Engineer: The target is a YbjN domain-containing protein from a Gemmatimonadota bacterium.

Target sequence: MPPQFQNENQAKVYEKVATILKEQFGAQARANDTAPQFNIRAGSAWVTVSVHPINERFTVVRAFSWVVTGAEPTPELRQYLLEENFGMRFGAYAMEPGTNDILFTHALVGEGLDTDELMWTVMAVANTADDGDDKIVQRFGGQRAVDRT

Starting minibinder: SEKEKLKEVLRKLKKKDPKKYKEIYELYKKGFYEIPPASESIIWAKIEEKFPNFKTSEIIEAMEEVLNE

Structure prediction before any mutation:
């Protein structure tokens, strides 16, 4: 059962995204029947793809993955994340306000989105989260998000 | 039954941290339009992976049943 949509453009974008993710990931992409989002197991990372209206005509598709929780939010960690972002082709690290947990995230306009653009984004998020989690933990502490209990 | 196995996992989660359990339940029951907190969404993802035959709505229902025990 698909989730409820706020408008027709969101529903169209959602169905496009659902089709692409099912074709590319099969059972590793799990649709949420209460919200317009998918959880994808890509390698060792979880990637969430969400589909939200910007307005009546446009829709944002956001891919994100939690990378590290519990790292010490020192100036050195913050500088590291900013410097890594400088070289990113897709997405950027962010810190959750309040917790300082580390997210990697990228957003796309859904109406013009095709398979290649979505897949580059999902895989960039997955690969960066997977490659970055150990590097961050080794230098700055915390735990990989995939290891959290 | 698979539902009873799910509920046993949920009971253990509730026992470990009853406040977090209720926060996860309320977040997913309400629905969310933003990035959910890491502390809640990671736990949720692990439940979904362990019980892939349950829809999100069915897991929420099971959580509510456990909460009312």
């Amino acid at each position: 059962m698909p989730p409820q949509f706020q408008n027709e453009n969101q529903a169209k974008v959602y169905e496009k995204v659902a089709t692409i993710l099912k074709e590319q990931f099969g059972a590793q992409a799990r649709a949420n029947d209460t919200a317009p989002q998918f959880n994808i197991r890509a390698g060792s990372a979880w990637v969430t793809v969400s589909v939200h209206p910007i307005n009546e005509r446009f829709t944002v598709v956001r891919a994100f993955s939690w990378v590290v929780t519990g790292a010490e939010p020192t100036p050195e960690l913050r500088q590291y994340l900013l410097e890594e972002n400088f070289g990113m082709r897709f997405g950027a690290y962010a810190m959750e306000p309040g917790t300082n947990d580390i997210l990697f995230t990228h957003a796309l306009v859904g109406e013009g989105l095709d398979t290649d653009e979505l897949m580059w984004t999902v895989m960039a998020v997955a690969n960066t989260a997977d490659d970055g989690d150990d590097k961050i933990v080794q230098r700055f502490g915390g735990q990989r998000a995939v290891d959290r209990t | 039954s698979e539902k009873e196995k799910l509920k046993e996992v949920l009971r253990k989660l509730k026992k470990k941290d009853p406040k977090k359990y209720k926060e996860i339940y309320e977040l997913y029951k309400k629905g969310f339009y933003e990035i959910p907190p890491a502390s809640e969404s990671i736990i949720w993802a692990k439940i979904e992976e362990k019980f892939p035959n349950f829809k999100t709505s069915e897991i929420i229902e099971a959580m509510e049943e456990v909460l009312n025990e």

Analyst: Every structure and outcome here is predicted, and none comes from a binding measurement.

Engineer: What do A38R and S39K do to the starting binder?

Analyst: The mutant scores below it, and cannot be placed reliably on the target. Ala38, in the binder's third helix, sits against target Trp66 and Asp101, while binder Ser39 only grazes target Arg148. Arginine may crowd the alanine's site, or lysine may repel Arg148. The starting sequence remains the working design.

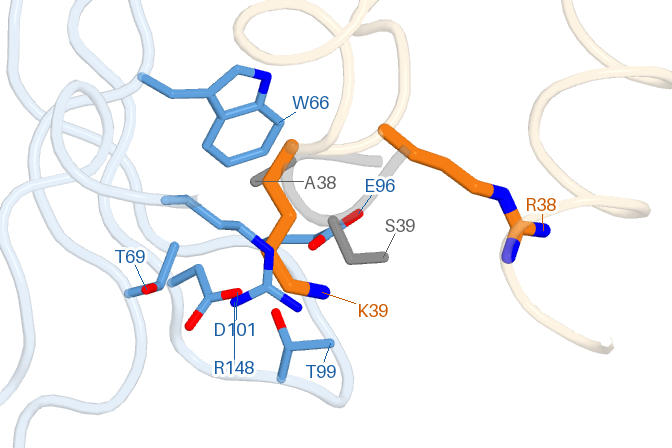
A38R and S39K near target Trp66, Asp101 and Arg148, with old side chains gray, new ones orange and target residues blue. The close-ups each come from a single predicted structure, whose polar contacts are dashed; only those that persist from model to model count as bonds in the text.

Engineer: What about E48R and E49R, further along that helix?

Analyst: Predicted binding is far weaker, with no dependable placement. Binder Glu48 forms a salt bridge with target Arg30 and a hydrogen bond with target Asn39, while binder Glu49 pairs with target Arg41. Reversing both charges plausibly turns attraction into repulsion.

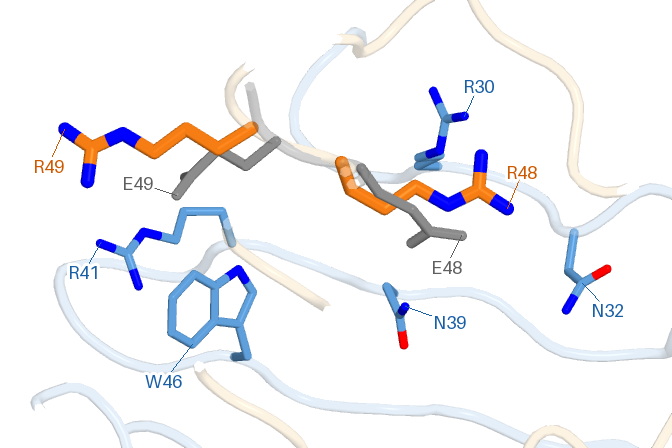
E48R and E49R overlaid on the working design's pose, beside target Arg30, Asn39 and Arg41.

Engineer: And P36I with S39N?

Analyst: That scores level with the working design, which stays. Isoleucine in the binder's loop keeps the backbone hydrogen bond to target Trp66 but loses proline's contact with target Phe64. The new asparagine hydrogen-bonds to target Arg148, so gains and losses may cancel.

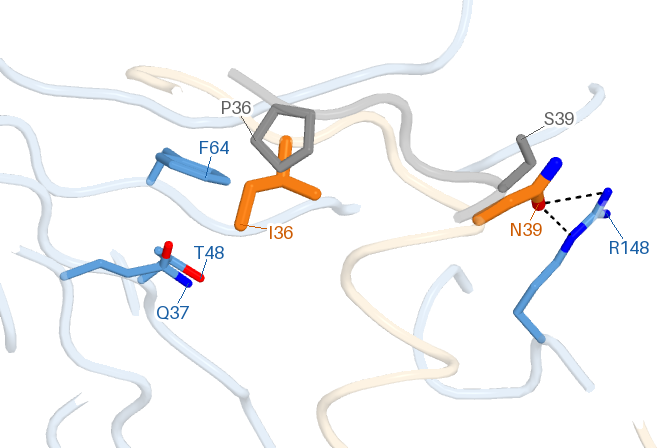
P36I and S39N with target Phe64 and Arg148.

Engineer: How do S41Q and A45L fare?

Analyst: This mutant is predicted to bind far more tightly, and becomes the working design. Both mutations lengthen side chains on the third helix. Serine hydrogen-bonds to target Trp66, whereas glutamine also reaches target Thr48. Alanine touches target Trp46, and leucine extends that contact to target Asn39. They probably fill spare room against the target's strands, though their shares cannot be separated.

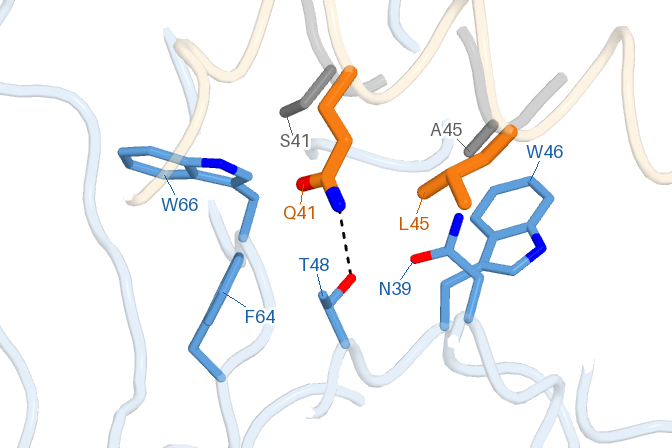
S41Q and A45L facing target Asn39, Trp46, Thr48 and Trp66.

Engineer: From there, what happens with L45F and K55L?

Analyst: Predicted binding hardly changes, so neither is kept. Phenylalanine covers target Asn39 and Trp46 as leucine does, suggesting that either large hydrophobic group suits the site. At binder loop position 55, leucine rests against target Asp33 just as lysine does.

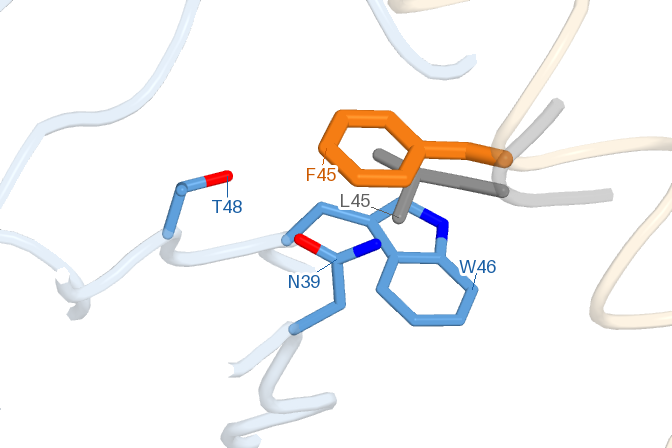
L45F beside target Asn39 and Trp46.

Engineer: What if the binder takes Q41W and I42W?

Analyst: It scores about the same, and the working design stands. Binder Trp41 keeps a hydrogen bond to target Thr48 and spreads over Trp46, Phe64, Ser65 and Trp66. Binder Trp42 trades isoleucine's contact with target Ala145 for Trp46, Val146 and Arg148. However, binder Lys46 loses its hold on target Trp46 and Val146, which may offset the added surface.

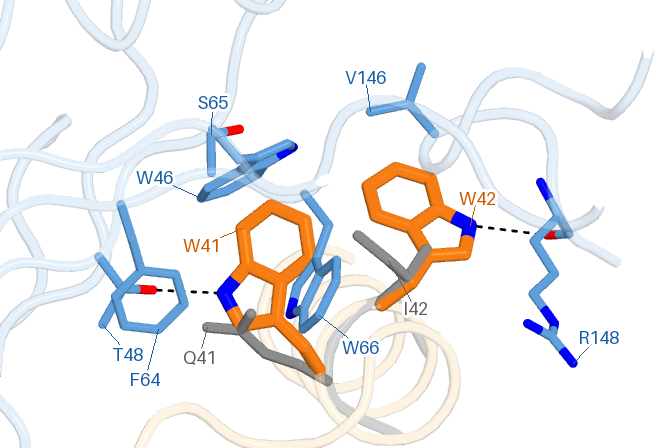
Q41W and I42W among target Trp46, Thr48, Phe64, Trp66 and Arg148.

Engineer: How about A38T and I43F?

Analyst: The pair scores below the working design. Threonine gains a hydrogen bond to target Glu96 but gives up alanine's contact with target Trp66. Phenylalanine finds no lasting partner, whereas isoleucine touches target Thr149. Binder Ser39 also gains hydrogen bonds, yet these apparently fail to repay the lost packing.

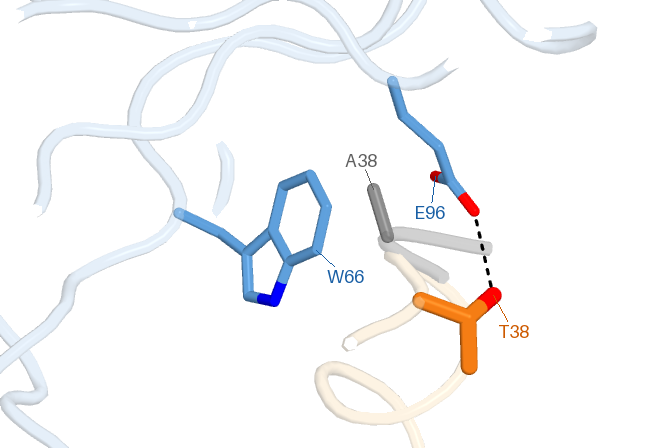
A38T near target Trp66 and Glu96, with the old binder overlaid on the new pose.

Engineer: What does E48R do alongside K55F?

Analyst: Predicted affinity is essentially unchanged, and the mutant is set aside. Binder Arg48 loses the salt bridge and sits near the like charge of target Arg30, but hydrogen-bonds to target Arg30, Ala31, Asn32 and Asn39, which may compensate. Phenylalanine takes over lysine's contact with target Asp33. Since E48R is tolerated here, the earlier double reversal may have suffered from E49R or from the combination.

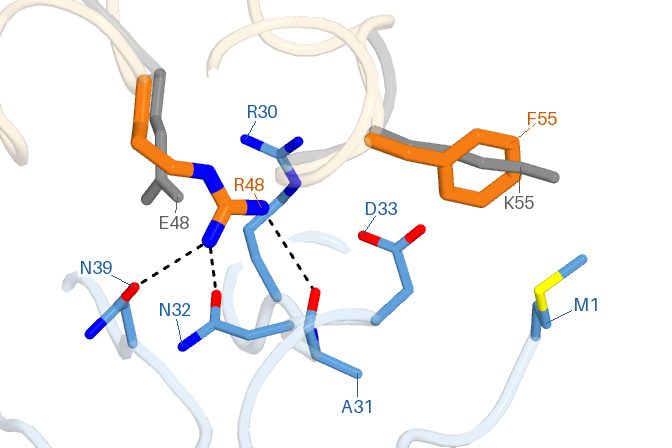
E48R and K55F with target Arg30, Asn32, Asp33 and Asn39.

Engineer: And L45S together with K46F?

Analyst: They score far below the working design. Binder Leu45 and Lys46 both lie against target Trp46, and the lysine also hydrogen-bonds to the backbone of target Val146 and Arg148. Their replacements merely brush Arg148. Serine is probably too small to cover Trp46, and phenylalanine's ring cannot donate those hydrogen bonds.

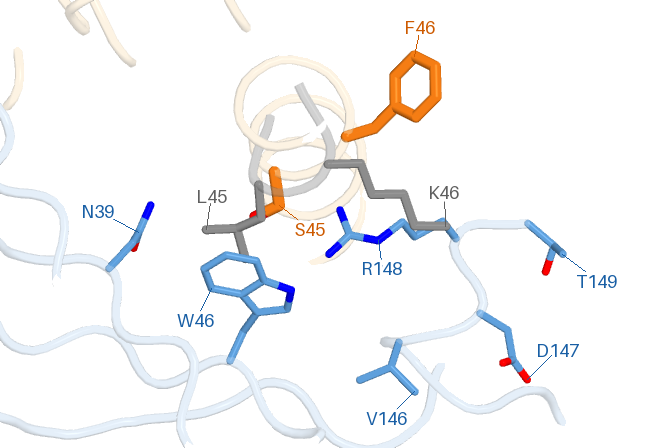
L45S and K46F near target Trp46, Val146 and Arg148.

Engineer: What comes of K16E and L45E?

Analyst: Binding is predicted to be weaker. Lys16, in the binder's first helix, only skims target Thr149, and glutamate there makes no stable contact. Binder Glu45 still meets target Trp46 but loses leucine's contact with Asn39. A charge against that aromatic surface seems the likelier cost, although the mutations are not tested apart.

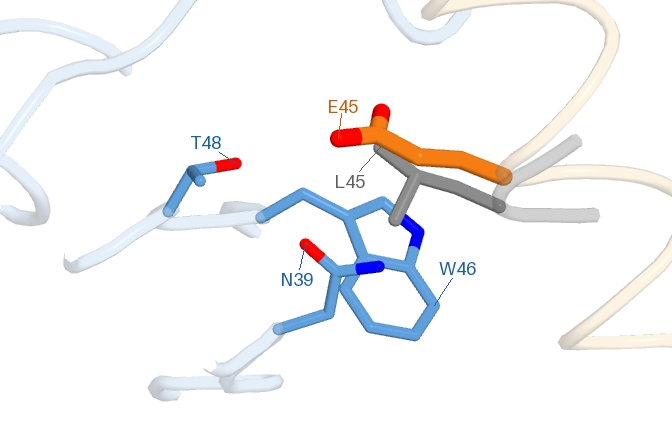
L45E next to target Asn39 and Trp46.

Engineer: Where do E34R and I42V land?

Analyst: About even with the working design, which is retained. Binder loop position 34 hardly reaches target His52 with either charge. Valine keeps isoleucine's contact with target Ala145 and adds Arg148. With tryptophan also tolerated, binder position 42 seems to accept hydrophobic groups of quite different sizes.

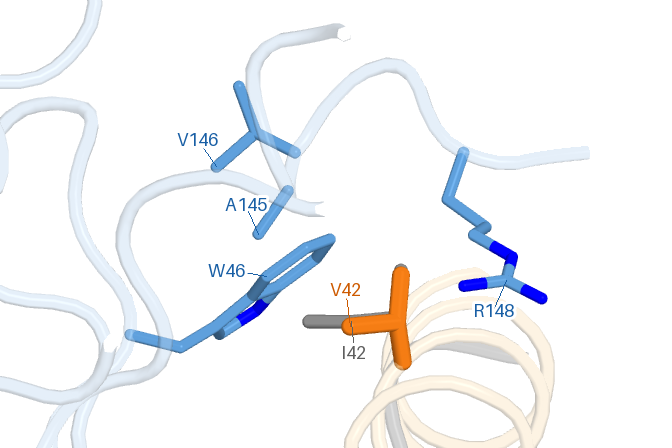
I42V beside target Ala145 and Arg148.

Engineer: What is the effect of Q41E and E48K?

Analyst: The mutant is predicted to bind far more weakly, and its position on the target is uncertain. Glutamate matches the shape of binder Gln41 but would bring a charge, and no hydrogen-bond donor, to target Thr48 and Trp66. Lysine removes the acidic partner of target Arg30 and may not compensate as arginine seems to. Either could be responsible.

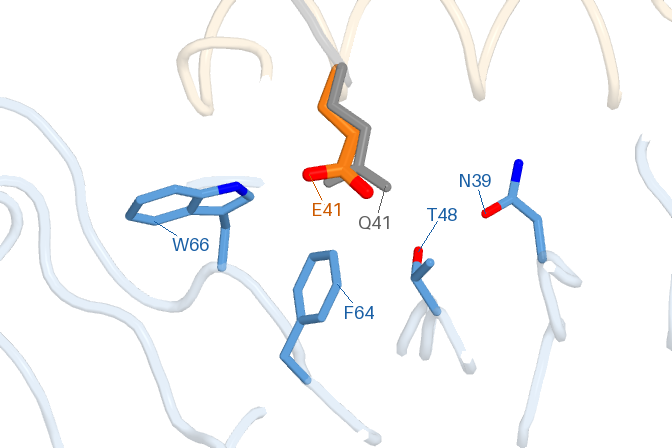
Q41E overlaid on the working design's pose, near target Thr48, Phe64 and Trp66.

Engineer: How does F32V with K55L compare?

Analyst: It scores above the working design and takes its place. In the binder's loop, phenylalanine only grazes target Ala35 and Gln37, whereas the smaller valine settles against Gln37. Leucine preserves lysine's contact with target Asp33. K55L brought no net gain alongside L45F, which points toward valine's closer fit without isolating it.

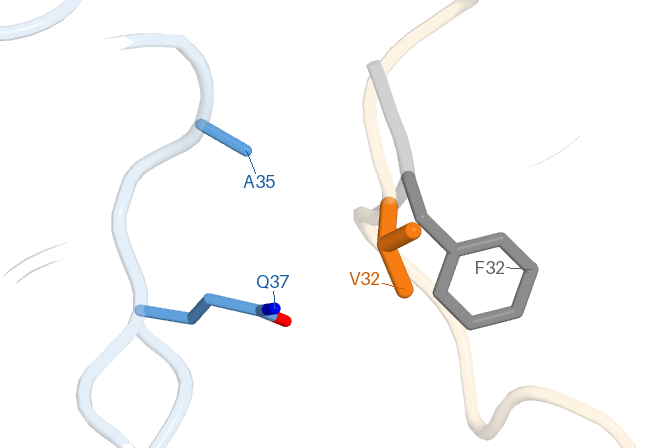
F32V next to target Ala35 and Gln37.

Engineer: On that background, what about P36A and I43M?

Analyst: Predicted binding becomes far weaker. Alanine loses proline's contact with target Phe64 and the backbone hydrogen bond to Trp66, and neighbouring binder Ile35 comes away from target Arg62 and Phe64. Methionine loses only a marginal contact with target Thr149. Proline may hold the loop in shape, a job that branched isoleucine could do better than alanine.

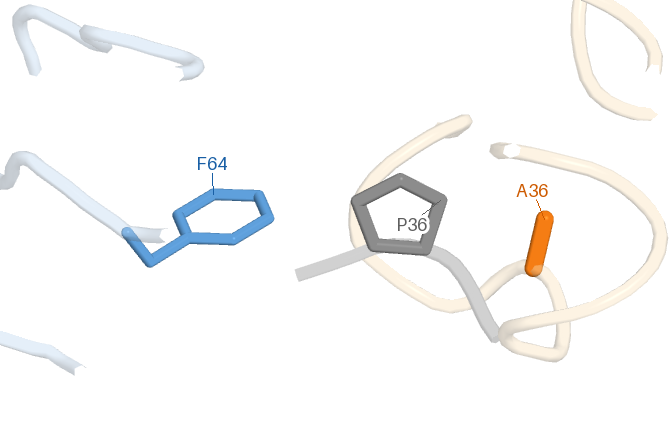
P36A beside target Phe64.

Engineer: And A38L with L45T?

Analyst: That combination scores far below the working design, and no trustworthy complex emerges. Leucine may overfill alanine's space by target Trp66 and Asp101, while threonine would offer less hydrophobic cover for target Trp46. Every mutant enlarging binder Ala38 has lost ground, though always with a second mutation.

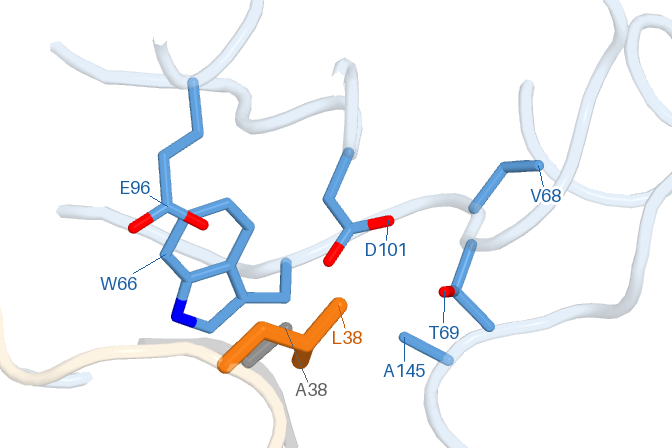
A38L among target Trp66, Glu96 and Asp101.

Engineer: What happens with Y33P and I35S in the loop?

Analyst: The mutant is predicted to bind more weakly. Binder Tyr33 lies against target Pro36 and His52 and makes a backbone hydrogen bond to His52, which proline, lacking an amide hydrogen, scarcely touches. Binder Ile35 nestles among target Arg62, Phe64, Trp66 and Leu103, while serine holds none of them. Both changes plausibly loosen the loop's grip.

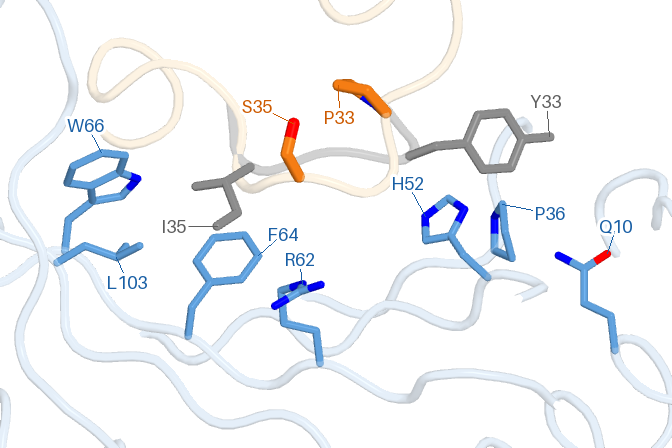
Y33P and I35S with target Pro36, His52, Arg62, Phe64, Trp66 and Leu103.

Engineer: How do P36T and E48D turn out?

Analyst: Far below the working design is where they score. Threonine keeps the backbone hydrogen bond to target Trp66 but loses Phe64, much as isoleucine did without penalty. Aspartate keeps the salt bridge to target Arg30 but loses glutamate's packing there and its hydrogen bond to target Asn39. Shorter reach or threonine's polarity may matter, but the contacts do not fully explain so large a drop.

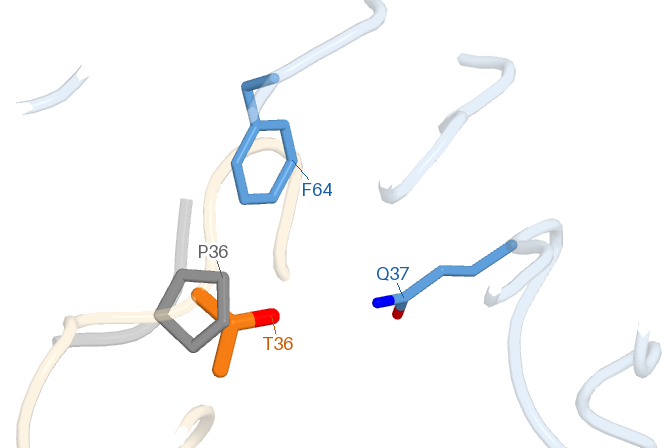
P36T near target Gln37 and Phe64.

Engineer: What about L45N and L55S?

Analyst: Predicted binding weakens, so the working design stays. Asparagine still touches target Trp46 and hydrogen-bonds to target Asn39, while serine hydrogen-bonds to target Asp33 where leucine rested. Binder Lys46 also loses contact with Trp46. The polar bonds seem a poor exchange for hydrophobic packing.

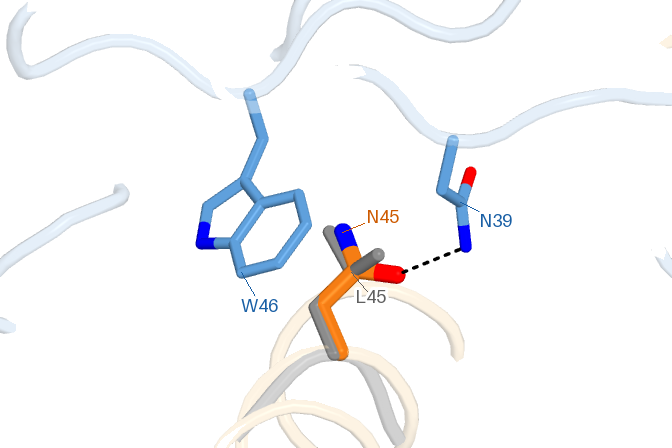
L45N beside target Asn39 and Trp46.

Engineer: Which design is best overall?

Analyst: The one carrying F32V, S41Q, A45L and K55L. It is predicted to bind far more tightly than the start, with a confidently modelled interface.

Final sequence: SEKEKLKEVLRKLKKKDPKKYKEIYELYKKGVYEIPPASEQIIWLKIEEKFPNFLTSEIIEAMEEVLNE

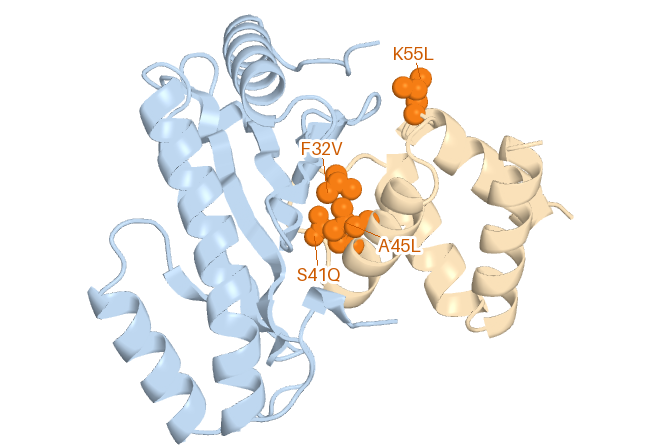
The final complex, with the target pale blue, the binder pale orange and side chains that differ from the start as orange spheres.

Engineer: So what does this target want from a binder?

Analyst: The predictions favor close packing against its exposed aromatic residues, though paired mutations make single-position rules tentative. In the binder's loop, that means Ile35 and Pro36 against target Phe64, flanked by Tyr33 at target His52 and a compact Val32 at target Gln37.

On the third helix, they favor a small alanine at binder position 38, a long, neutral hydrogen-bond donor at 41 for target Thr48, and a large hydrophobic group at 45 over target Trp46. Binder Lys46 ties down the target's C-terminal backbone, while Glu48 and Glu49 pair with target Arg30 and Arg41. Binder positions 34, 42 and 55 appear more forgiving.

The predictions argue against enlarging binder Ala38, putting polar or charged groups at 45, placing an acid at 41, stripping the loop's hydrophobic side chains, or reversing both glutamates together.